Our target was a plasmid stabilization protein from Gammaproteobacteria: MSLSINILRGAEQDLNDLKKYLLREFSVGAWQNSYQLIKQGLAQISSFPESGSIPPELEHLGFSNYKQIIVGKNRIIYELNNAAIYVHIICDVRRDMPTLLNKRLFLS

The starting binder was a nanobody of 114 residues: DVQLQESGGGLVQAGGSLRLSCAASGSTSSIAVRGWWRQAPGKEREFVARITKLGSIYLADSVKGRFTISIDSAENTLALQMNRLKPEDTAVYYCFAYQGGTYWGQGTQVTVSS

Predicted complex (target, then binder):
């Protein structure tokens, strides 16, 4: 059974930023490969929403309904509730997570 | 630095209510998340509830509908209202605050007798 996936505004902007970066610094092929991996990750989340892991940065803060998967060099951080899946963040695995989490999860 | 002090614990009969408080002091303006964990004797710590600075609330399933979490910003105090208490709610309750790192209180004992 697949749940609907809702790409939140922040995650849509993350995708746009990734696209601009890869096209500028690498190639169309690099962007296409990353985007395909991200699409595959979103399909996995839709079909197996419990298969993600709790992001280490959130583990003790009571965000157990938030999960992540890794796709290539990026993380997808999503919220699972009974009705749907909400994608909050799509970011490089090396990103400064405290700053990003404040923007997207804690103070929004 | 943030210092946290819990209060309001005690002995109560099943079905009763308690209100825990956690006063925060020090440099508290950037606290992003506040909440409660508990630990019963011989058991692992268990998440209870948290609230973010902008009011997003999450409660553990075991306390949903019975416990309420809130912040009194004028007093810089986190509260946990515990209603319809059960013996299984008996534990030491710890508040926490997250501000780039996590700060913990020393705990307050809640004992629910049958």
């Amino acid at each position: 059974m697949s749940l609907s996936i809702n790409i939140l505004r922040g995650a849509e902007q993350d995708l746009n930023d990734l696209k601009k970066y890869l096209l500028r610094e690498f190639s169309v092929g690099a962007w296409q490969n990353s985007y395909q991996l991200i699409k595959q990750g979103l399909a996995q989340i839709s079909s197996f929403p419990e298969s993600g892991s709790i992001p280490p940065e959130l583990e003790h803060l009571g965000f157990s309904n938030y999960k992540q998967i890794i796709v290539g060099k990026n993380r997808i951080i999503y919220e699972l509730n009974n009705a749907a899946i909400y994608v909050h963040i799509i970011c490089d695995v090396r990103r400064d997570m405290p700053t990003l989490l404040n923007k997207r999860l804690f103070l929004s | 630095d943030v210092q946290l002090q819990e209060s309001g614990g005690g002995l109560v009969q099943a079905g009763g209510s308690l209100r825990l408080s956690c006063a925060a002091s020090g440099s508290t303006s950037s606290i992003a998340v506040r909440g409660w964990w508990r630990q019963a004797p011989g058991k692992e710590r268990e998440f209870v509830a948290r609230i973010t600075k902008l009011g997003s609330i999450y409660l553990a399933d075991s306390v949903k509908g019975r416990f309420t979490i809130s912040i009194d910003s004028a007093e810089n105090t986190l509260a946990l209202q515990m209603n319809r208490l059960k013996p299984e709610d008996t534990a030491v309750y710890y508040c926490f605050a997250y501000q780039g790192g996590t700060y913990w209180g020393q705990g307050t004992q809640v004992t629910v007798s049958s």

Every structure and binding effect I describe was computed, and none was measured at the bench. Residues are numbered sequentially along each chain, without an antibody numbering scheme.

Picture the site in two parts. One was a target loop carrying His60, Leu61, Gly62 and Phe63. The other was the target's C-terminus, where helical Phe106 and Leu107 led into Ser108. Along the loop, the binder's framework Trp37 and CDR3 Thr102 met His60, its Phe96 met Leu61, and its Phe47, Arg50 and Tyr58 gathered around Gly62. At the terminus, binder Ala32 lay against Phe106, and binder Lys53 and Leu54 against Leu107. The binder's Val33 and Tyr98 touched both parts. Each step mutated the best binder so far, which I'll call the working design.

We began with p.Arg50His/p.Tyr58Leu, which produced far looser predicted binding than the starting design. In CDR2, Arg50 had hydrogen-bonded to the backbone of target Gly62, and Tyr58 to target Ser64. The variant could not be placed reliably. Shorter side chains may have lost those bonds, but I can't separate the two mutations.

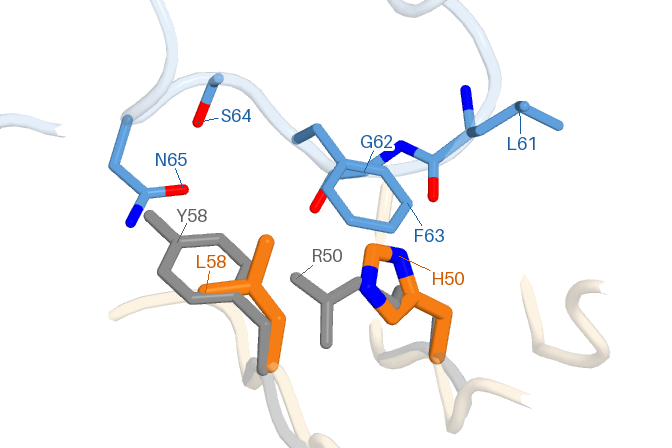
Here p.Arg50His/p.Tyr58Leu is laid onto the earlier pose, with old side chains gray, new ones orange and target Leu61 to Asn65 blue. Here and below, any dashes link polar atoms that lie close in one sampled model; some don't hold up in repeat predictions, and the text doesn't count them.

Next came p.Lys53Val/p.Phe96Asn/p.Tyr98Trp, and the prediction was a much looser binder, with no trustworthy pose. Lys53 had rested on target Leu107, while both CDR3 aromatics had covered target Leu61. A polar asparagine or an oversized tryptophan could each have upset that hydrophobic patch.

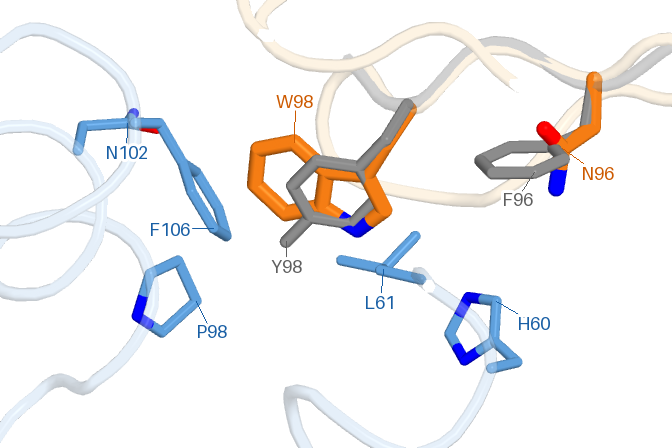
The p.Phe96Asn/p.Tyr98Trp mutations are overlaid on the earlier pose, near target His60, Leu61 and Phe106.

With p.Ala32Phe/p.Val33Glu/p.Tyr58Arg, binding was expected to fall sharply. Val33 in CDR1 had touched target Phe63 and Phe106, and burying a carboxylate beside such rings is usually costly. That remained a suspicion, with three mutations together and no dependable structure.

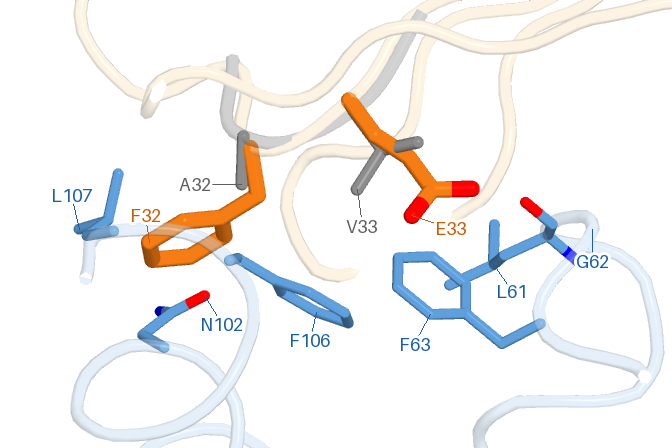
On the earlier pose, p.Ala32Phe/p.Val33Glu appears beside target Phe63, Phe106 and Leu107.

Given p.Leu54Gly, the binder was predicted to hold the target more strongly. The CDR2 leucine had leaned on target Leu107 and Ser108, whereas glycine made a backbone-to-backbone hydrogen bond with target Phe106. Removing the bulky side chain probably let the main chains approach. Elsewhere, binder Tyr58 reached target Asn65, and binder Thr102 let go of target His60. This became the working design.

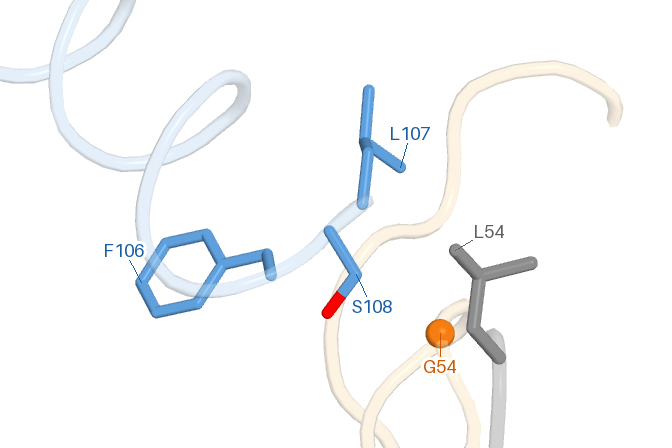
Target Phe106, Leu107 and Ser108 are drawn around p.Leu54Gly.

For p.Tyr98Val, there was reason to expect much weaker binding. The tyrosine had spanned target Leu61 and Phe106, and without it no convincing pose emerged. Valine is hydrophobic, but was presumably too short to link the two parts of the site.

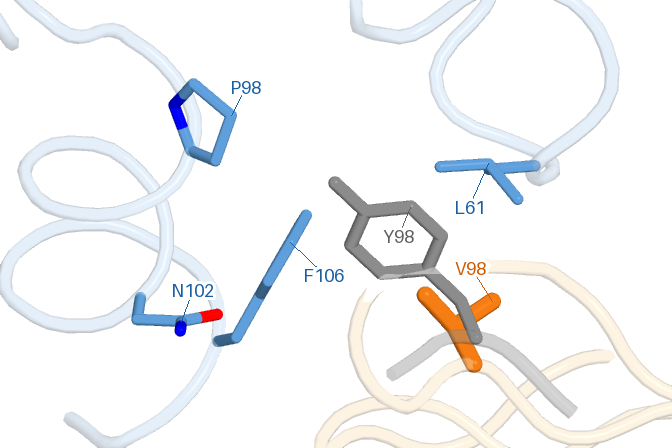
This is p.Tyr98Val with target Leu61, Pro98, Asn102 and Phe106.

After p.Lys53Ile, modelled binding moved neither up nor down to speak of. Lysine had touched target Leu107 and shared a backbone hydrogen bond with target Phe106; isoleucine lay against both without that bond. Binder Thr52 gained a bond to the Phe106 backbone, while binder Tyr58 left target Asn65. The trades apparently cancelled, and lysine stayed.

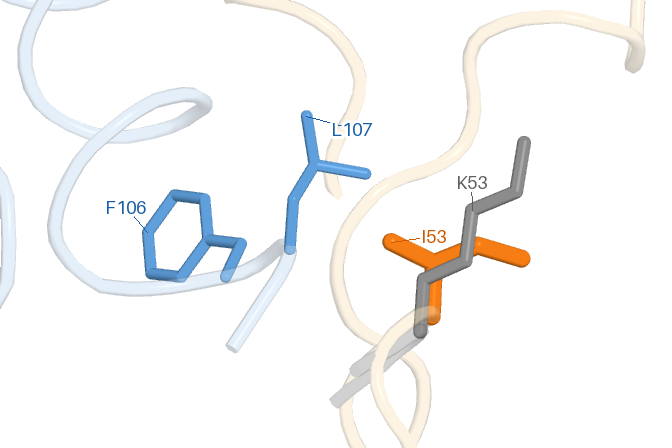
Here p.Lys53Ile sits beside target Phe106 and Leu107.

Compared with the working design, p.Phe96Pro gave far looser computed binding. Phe96 had covered target Leu61, and the variant found no settled position. Proline removes both the aromatic ring and a backbone hydrogen-bond donor, so it may also have distorted the base of CDR3.

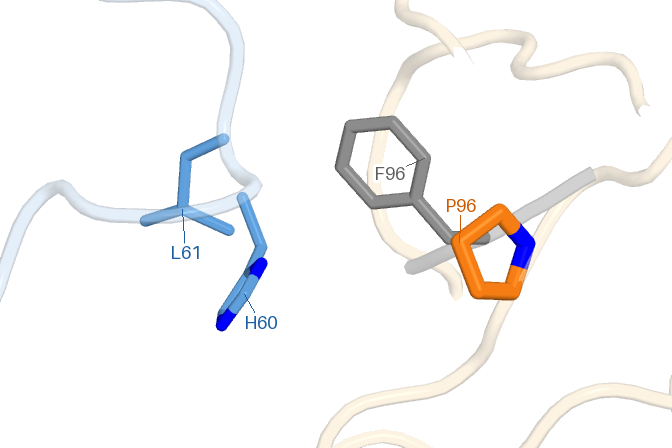
The earlier pose carries an overlay of p.Phe96Pro, near target His60 and Leu61.

The step p.Tyr58Lys/p.Gln99Met came back with a prediction of looser binding. Tyr58 had bonded to target Ser64 and touched Asn65, but lysine only grazed the loop. Methionine, replacing a glutamine with no stable contact, just brushed target Asn102. Binder Tyr98 gained contacts with target Pro98 and Asn102, yet binder Arg50 lost target Gly62 and binder Thr52 lost target Phe106. The losses seemed to outweigh the gains.

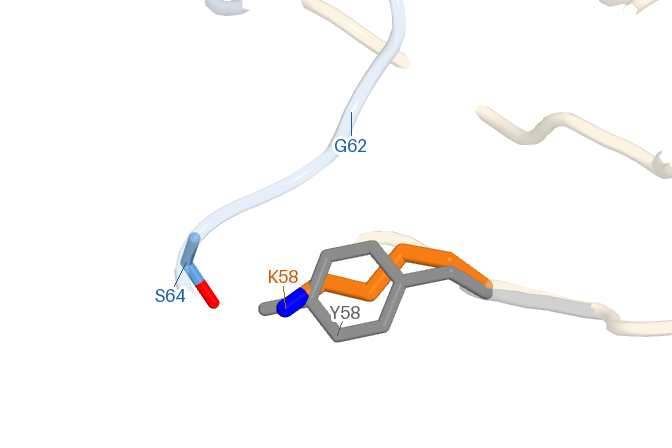
For p.Tyr58Lys, the old binder is laid onto the new pose beside target Gly62 and Ser64.

Once p.Val33Trp/p.Thr102Ala was introduced, binding was expected to drop steeply, and no reliable pose remained. Binder Thr102 had hardly touched target Leu61, so I would suspect the tryptophan, which may not have fitted where valine met target Phe63 and Phe106. The pair did not isolate it, though.

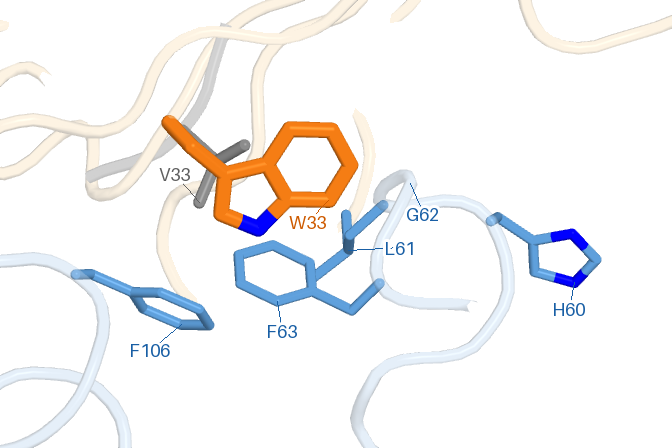
Laid onto the earlier pose, p.Val33Trp appears with target His60 to Phe63 and Phe106.

Carrying p.Ala32Tyr/p.Thr102Val, the nanobody was predicted to bind more strongly. Alanine had reached only target Phe106, while tyrosine spread across target Asn102, Phe106 and Leu107. Valine, like threonine before it, merely skimmed target Leu61. Binder Thr52 gained a bond to the Phe106 backbone, and binder Tyr58 lost its bond to target Ser64. Broader coverage of the helix was a plausible explanation, although neither mutation was tried alone. Both entered the working design.

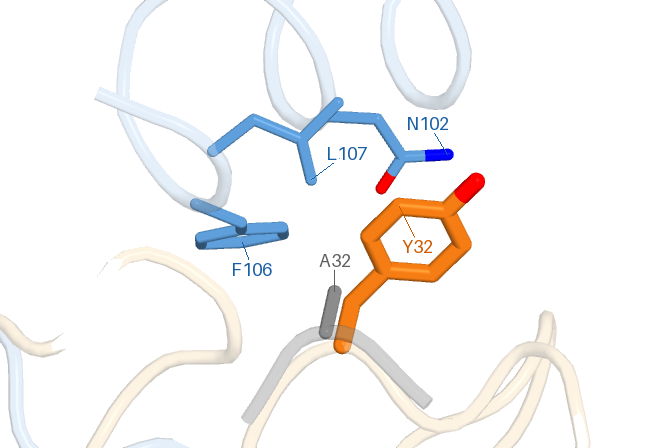
This view shows p.Ala32Tyr with target Asn102, Phe106 and Leu107.

With p.Val33Phe/p.Thr52Trp/p.Lys53Tyr, there were grounds to expect far weaker binding. All three original residues had engaged target Phe106, through packing or hydrogen bonds. Three large aromatics may have overcrowded that spot, but there was no credible pose to check.

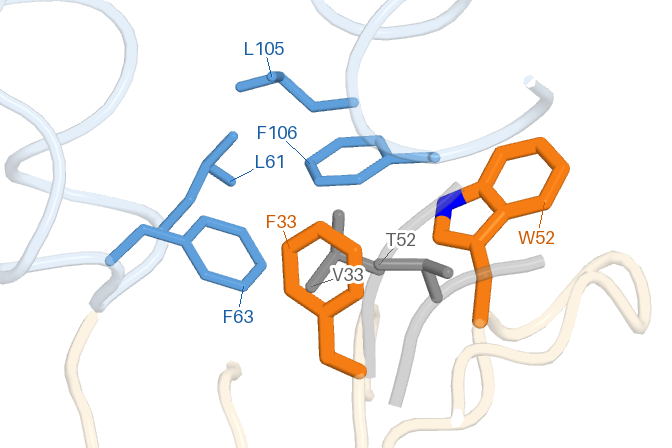
Target Leu61, Phe63, Leu105 and Phe106 accompany p.Val33Phe/p.Thr52Trp.

After p.Tyr98Gly, modelled binding moved downward. Glycine scarcely reached target Leu61 and gave up the ring's contact with target Phe106, and binder Lys53 lost its backbone bond to that residue too. The penalty was milder than valine's on the earlier design, but both suggested that this position needed reach.

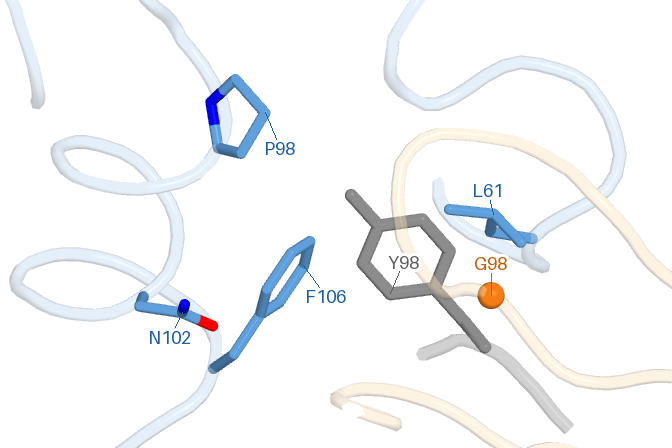
Here is p.Tyr98Gly among target Leu61, Pro98, Asn102 and Phe106.

Set against the working design, p.Ser56Arg produced roughly equivalent predicted binding. The CDR2 serine had no lasting contact, and arginine lay against target Ser108. Touching the very end of the chain apparently added little, and the mutation was not kept.

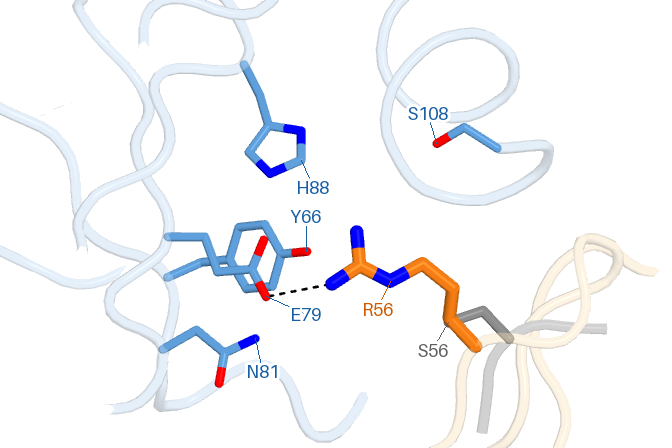
The p.Ser56Arg mutation is drawn with target Tyr66, Glu79, Asn81, His88 and Ser108.

The step p.Gln99Ala returned a binder predicted to be about on par with the working design. Neither glutamine nor alanine held a consistent contact with the target from this CDR3 position, so there was probably little to gain or lose. Glutamine stayed.

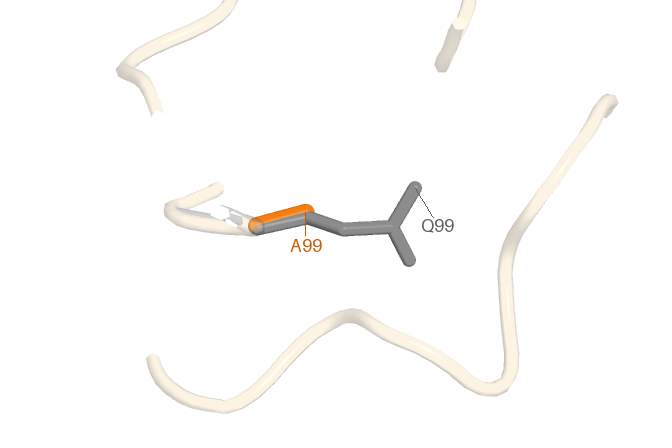
This close-up shows p.Gln99Ala, with no target residue near enough to be drawn.

For p.Gly54Ser/p.Tyr58His/p.Phe96Ile, the forecast was a much looser binder. Serine kept the backbone bond to target Phe106 and added bonds to the Phe106 and Ser108 backbones, but binder Thr52 and Lys53 lost theirs. Histidine gave up tyrosine's contact with target Asn65, and isoleucine only brushed target His60 and Leu61, where phenylalanine had rested on the leucine. New hydrogen bonds evidently could not offset the other changes.

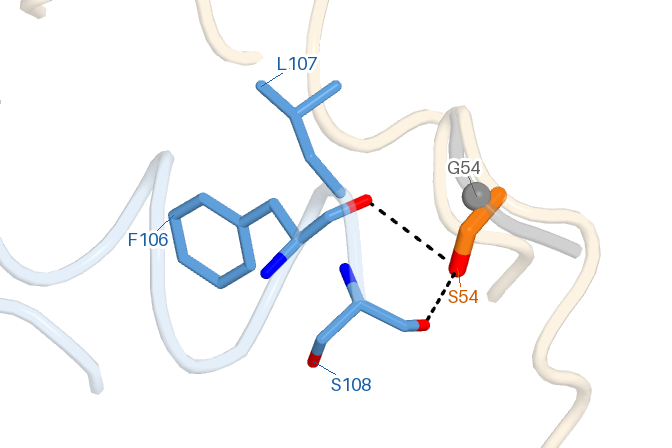
We see p.Gly54Ser next to target Phe106, Leu107 and Ser108.

With p.Tyr32Phe/p.Arg50Tyr/p.Gly54Leu in place, binding was expected to decrease greatly. The original residues had, respectively, covered the target helix, bonded to target Gly62 and bonded to target Phe106. The variant's placement was uncertain, though restoring leucine reversed an earlier gain and losing arginine may have added to the cost.

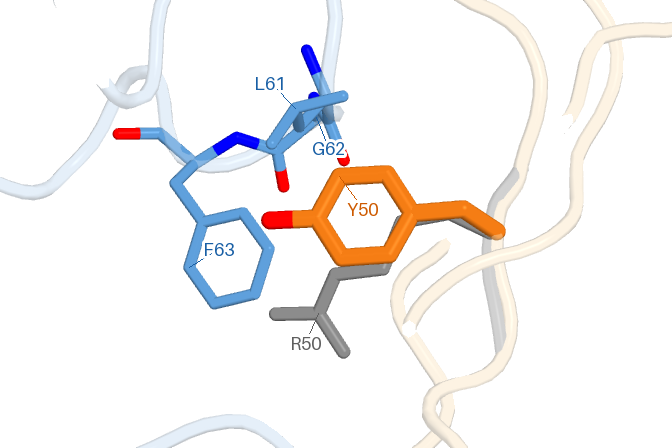
An overlay on the earlier pose shows p.Arg50Tyr by target Leu61, Gly62 and Phe63.

Mutated by p.Thr52Leu/p.Ser56Arg/p.Tyr58Lys, the binder was predicted to grip more strongly. Leucine gave up threonine's hydrogen bond but touched both target Phe63 and Phe106. Arg56 made a backbone-to-backbone bond with target Ser108, while Lys58 only grazed target Gly62 and Asn65. Binder Arg50 gained a bond to the backbone of target Leu61 and stopped resting on Gly62; framework Trp104 met target His60, and binder Val33 left target Phe63.

A leucine joining two aromatic rings is an appealing explanation, particularly since the arginine had been neutral alone and the lysine had belonged to a losing pair. Still, leucine was never isolated, and all three were carried forward.

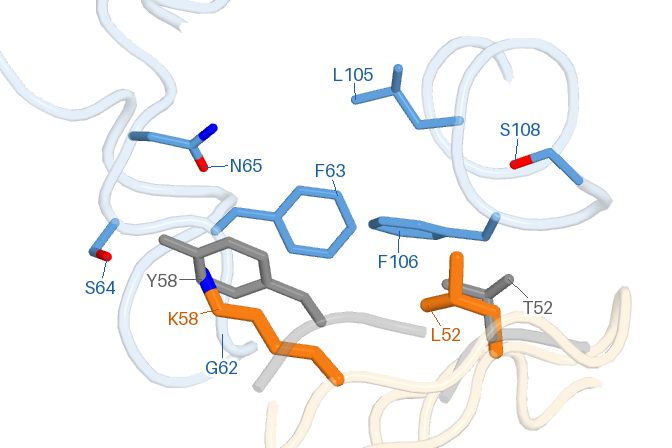
Here p.Thr52Leu/p.Tyr58Lys appears with target Gly62 to Asn65, Leu105, Phe106 and Ser108.

Then came p.Arg56Tyr/p.Gly100Ser, with reason to expect much weaker binding. Tyrosine kept the backbone bond to target Ser108 and also lay against it, while serine lost only glycine's faint touch on target Pro98. The contacts did not explain so large a drop.

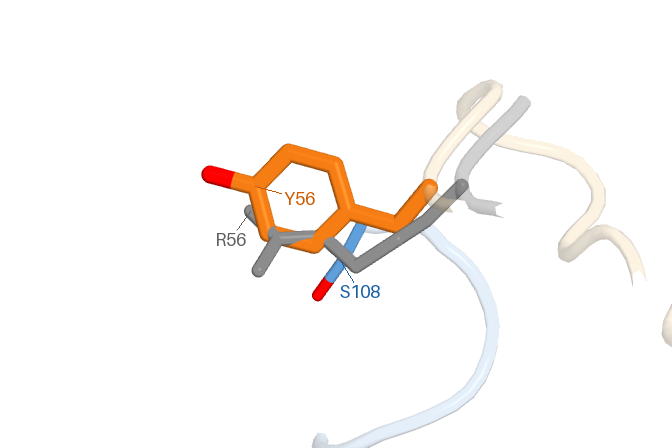
This close-up pairs p.Arg56Tyr with target Ser108.

Following p.Gly54Leu/p.Gly100Phe, computed binding moved downward. Leucine touched target Leu107 and phenylalanine touched target Pro98, but the backbone bonds from binder positions 53 and 54 to target Phe106 vanished. So did the bonds from binder Arg56 to target Ser108 and binder Arg50 to target Leu61. This fitted the idea that leucine held the main chains apart, although phenylalanine may have contributed.

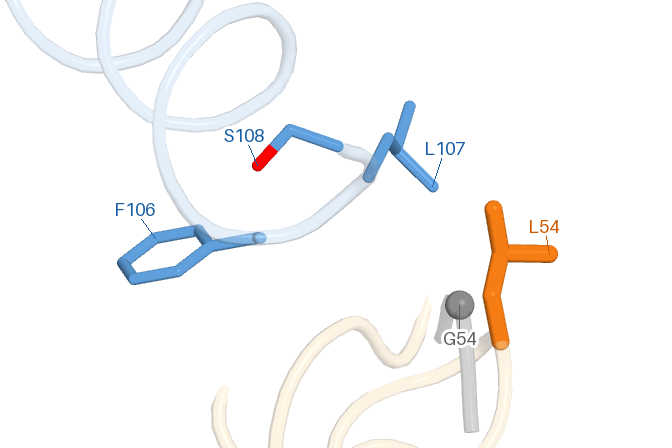
Target Phe106, Leu107 and Ser108 are shown with p.Gly54Leu.

The best design overall therefore carried p.Ala32Tyr/p.Thr52Leu/p.Leu54Gly/p.Ser56Arg/p.Tyr58Lys/p.Thr102Val. It was predicted to bind far better than the starting nanobody, with a confidently modelled interface.

Its sequence was: DVQLQESGGGLVQAGGSLRLSCAASGSTSSIYVRGWWRQAPGKEREFVARILKGGRIKLADSVKGRFTISIDSAENTLALQMNRLKPEDTAVYYCFAYQGGVYWGQGTQVTVSS

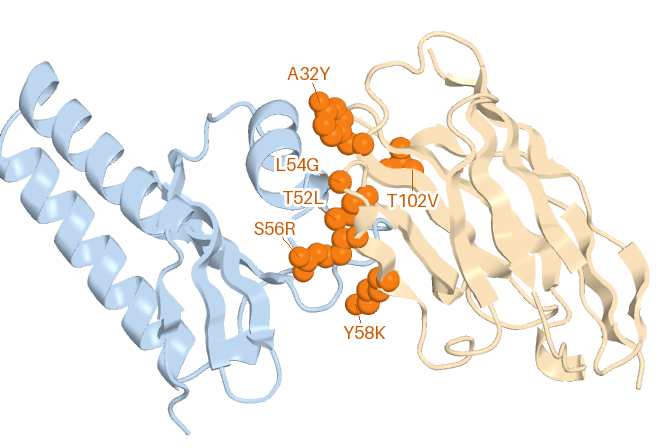
In the whole final complex, the target is pale blue and the binder pale orange, with side chains that differ from the start as orange spheres.

So what did this target want? The predictions favored surrounding target Phe106 with well-sized nonpolar surfaces: binder Tyr32 along the helix, a compact Val33, Leu52 reaching across to target Phe63, and Tyr98 reaching across to target Leu61. They also favored glycine at binder position 54, with the CDR2 backbone close enough to hydrogen-bond to the target's tail. Along the target loop, they favored keeping the ring of binder Phe96 and the long hydrogen-bond donor of binder Arg50. Framework Trp37, Phe47 and Trp104 completed that surface, but were never varied.

The predictions argued against shortening binder Tyr98, putting proline at 96 or restoring leucine at 54. Charge or a large ring at binder position 33, and replacements for Arg50, also fared poorly, although those appeared only alongside other mutations.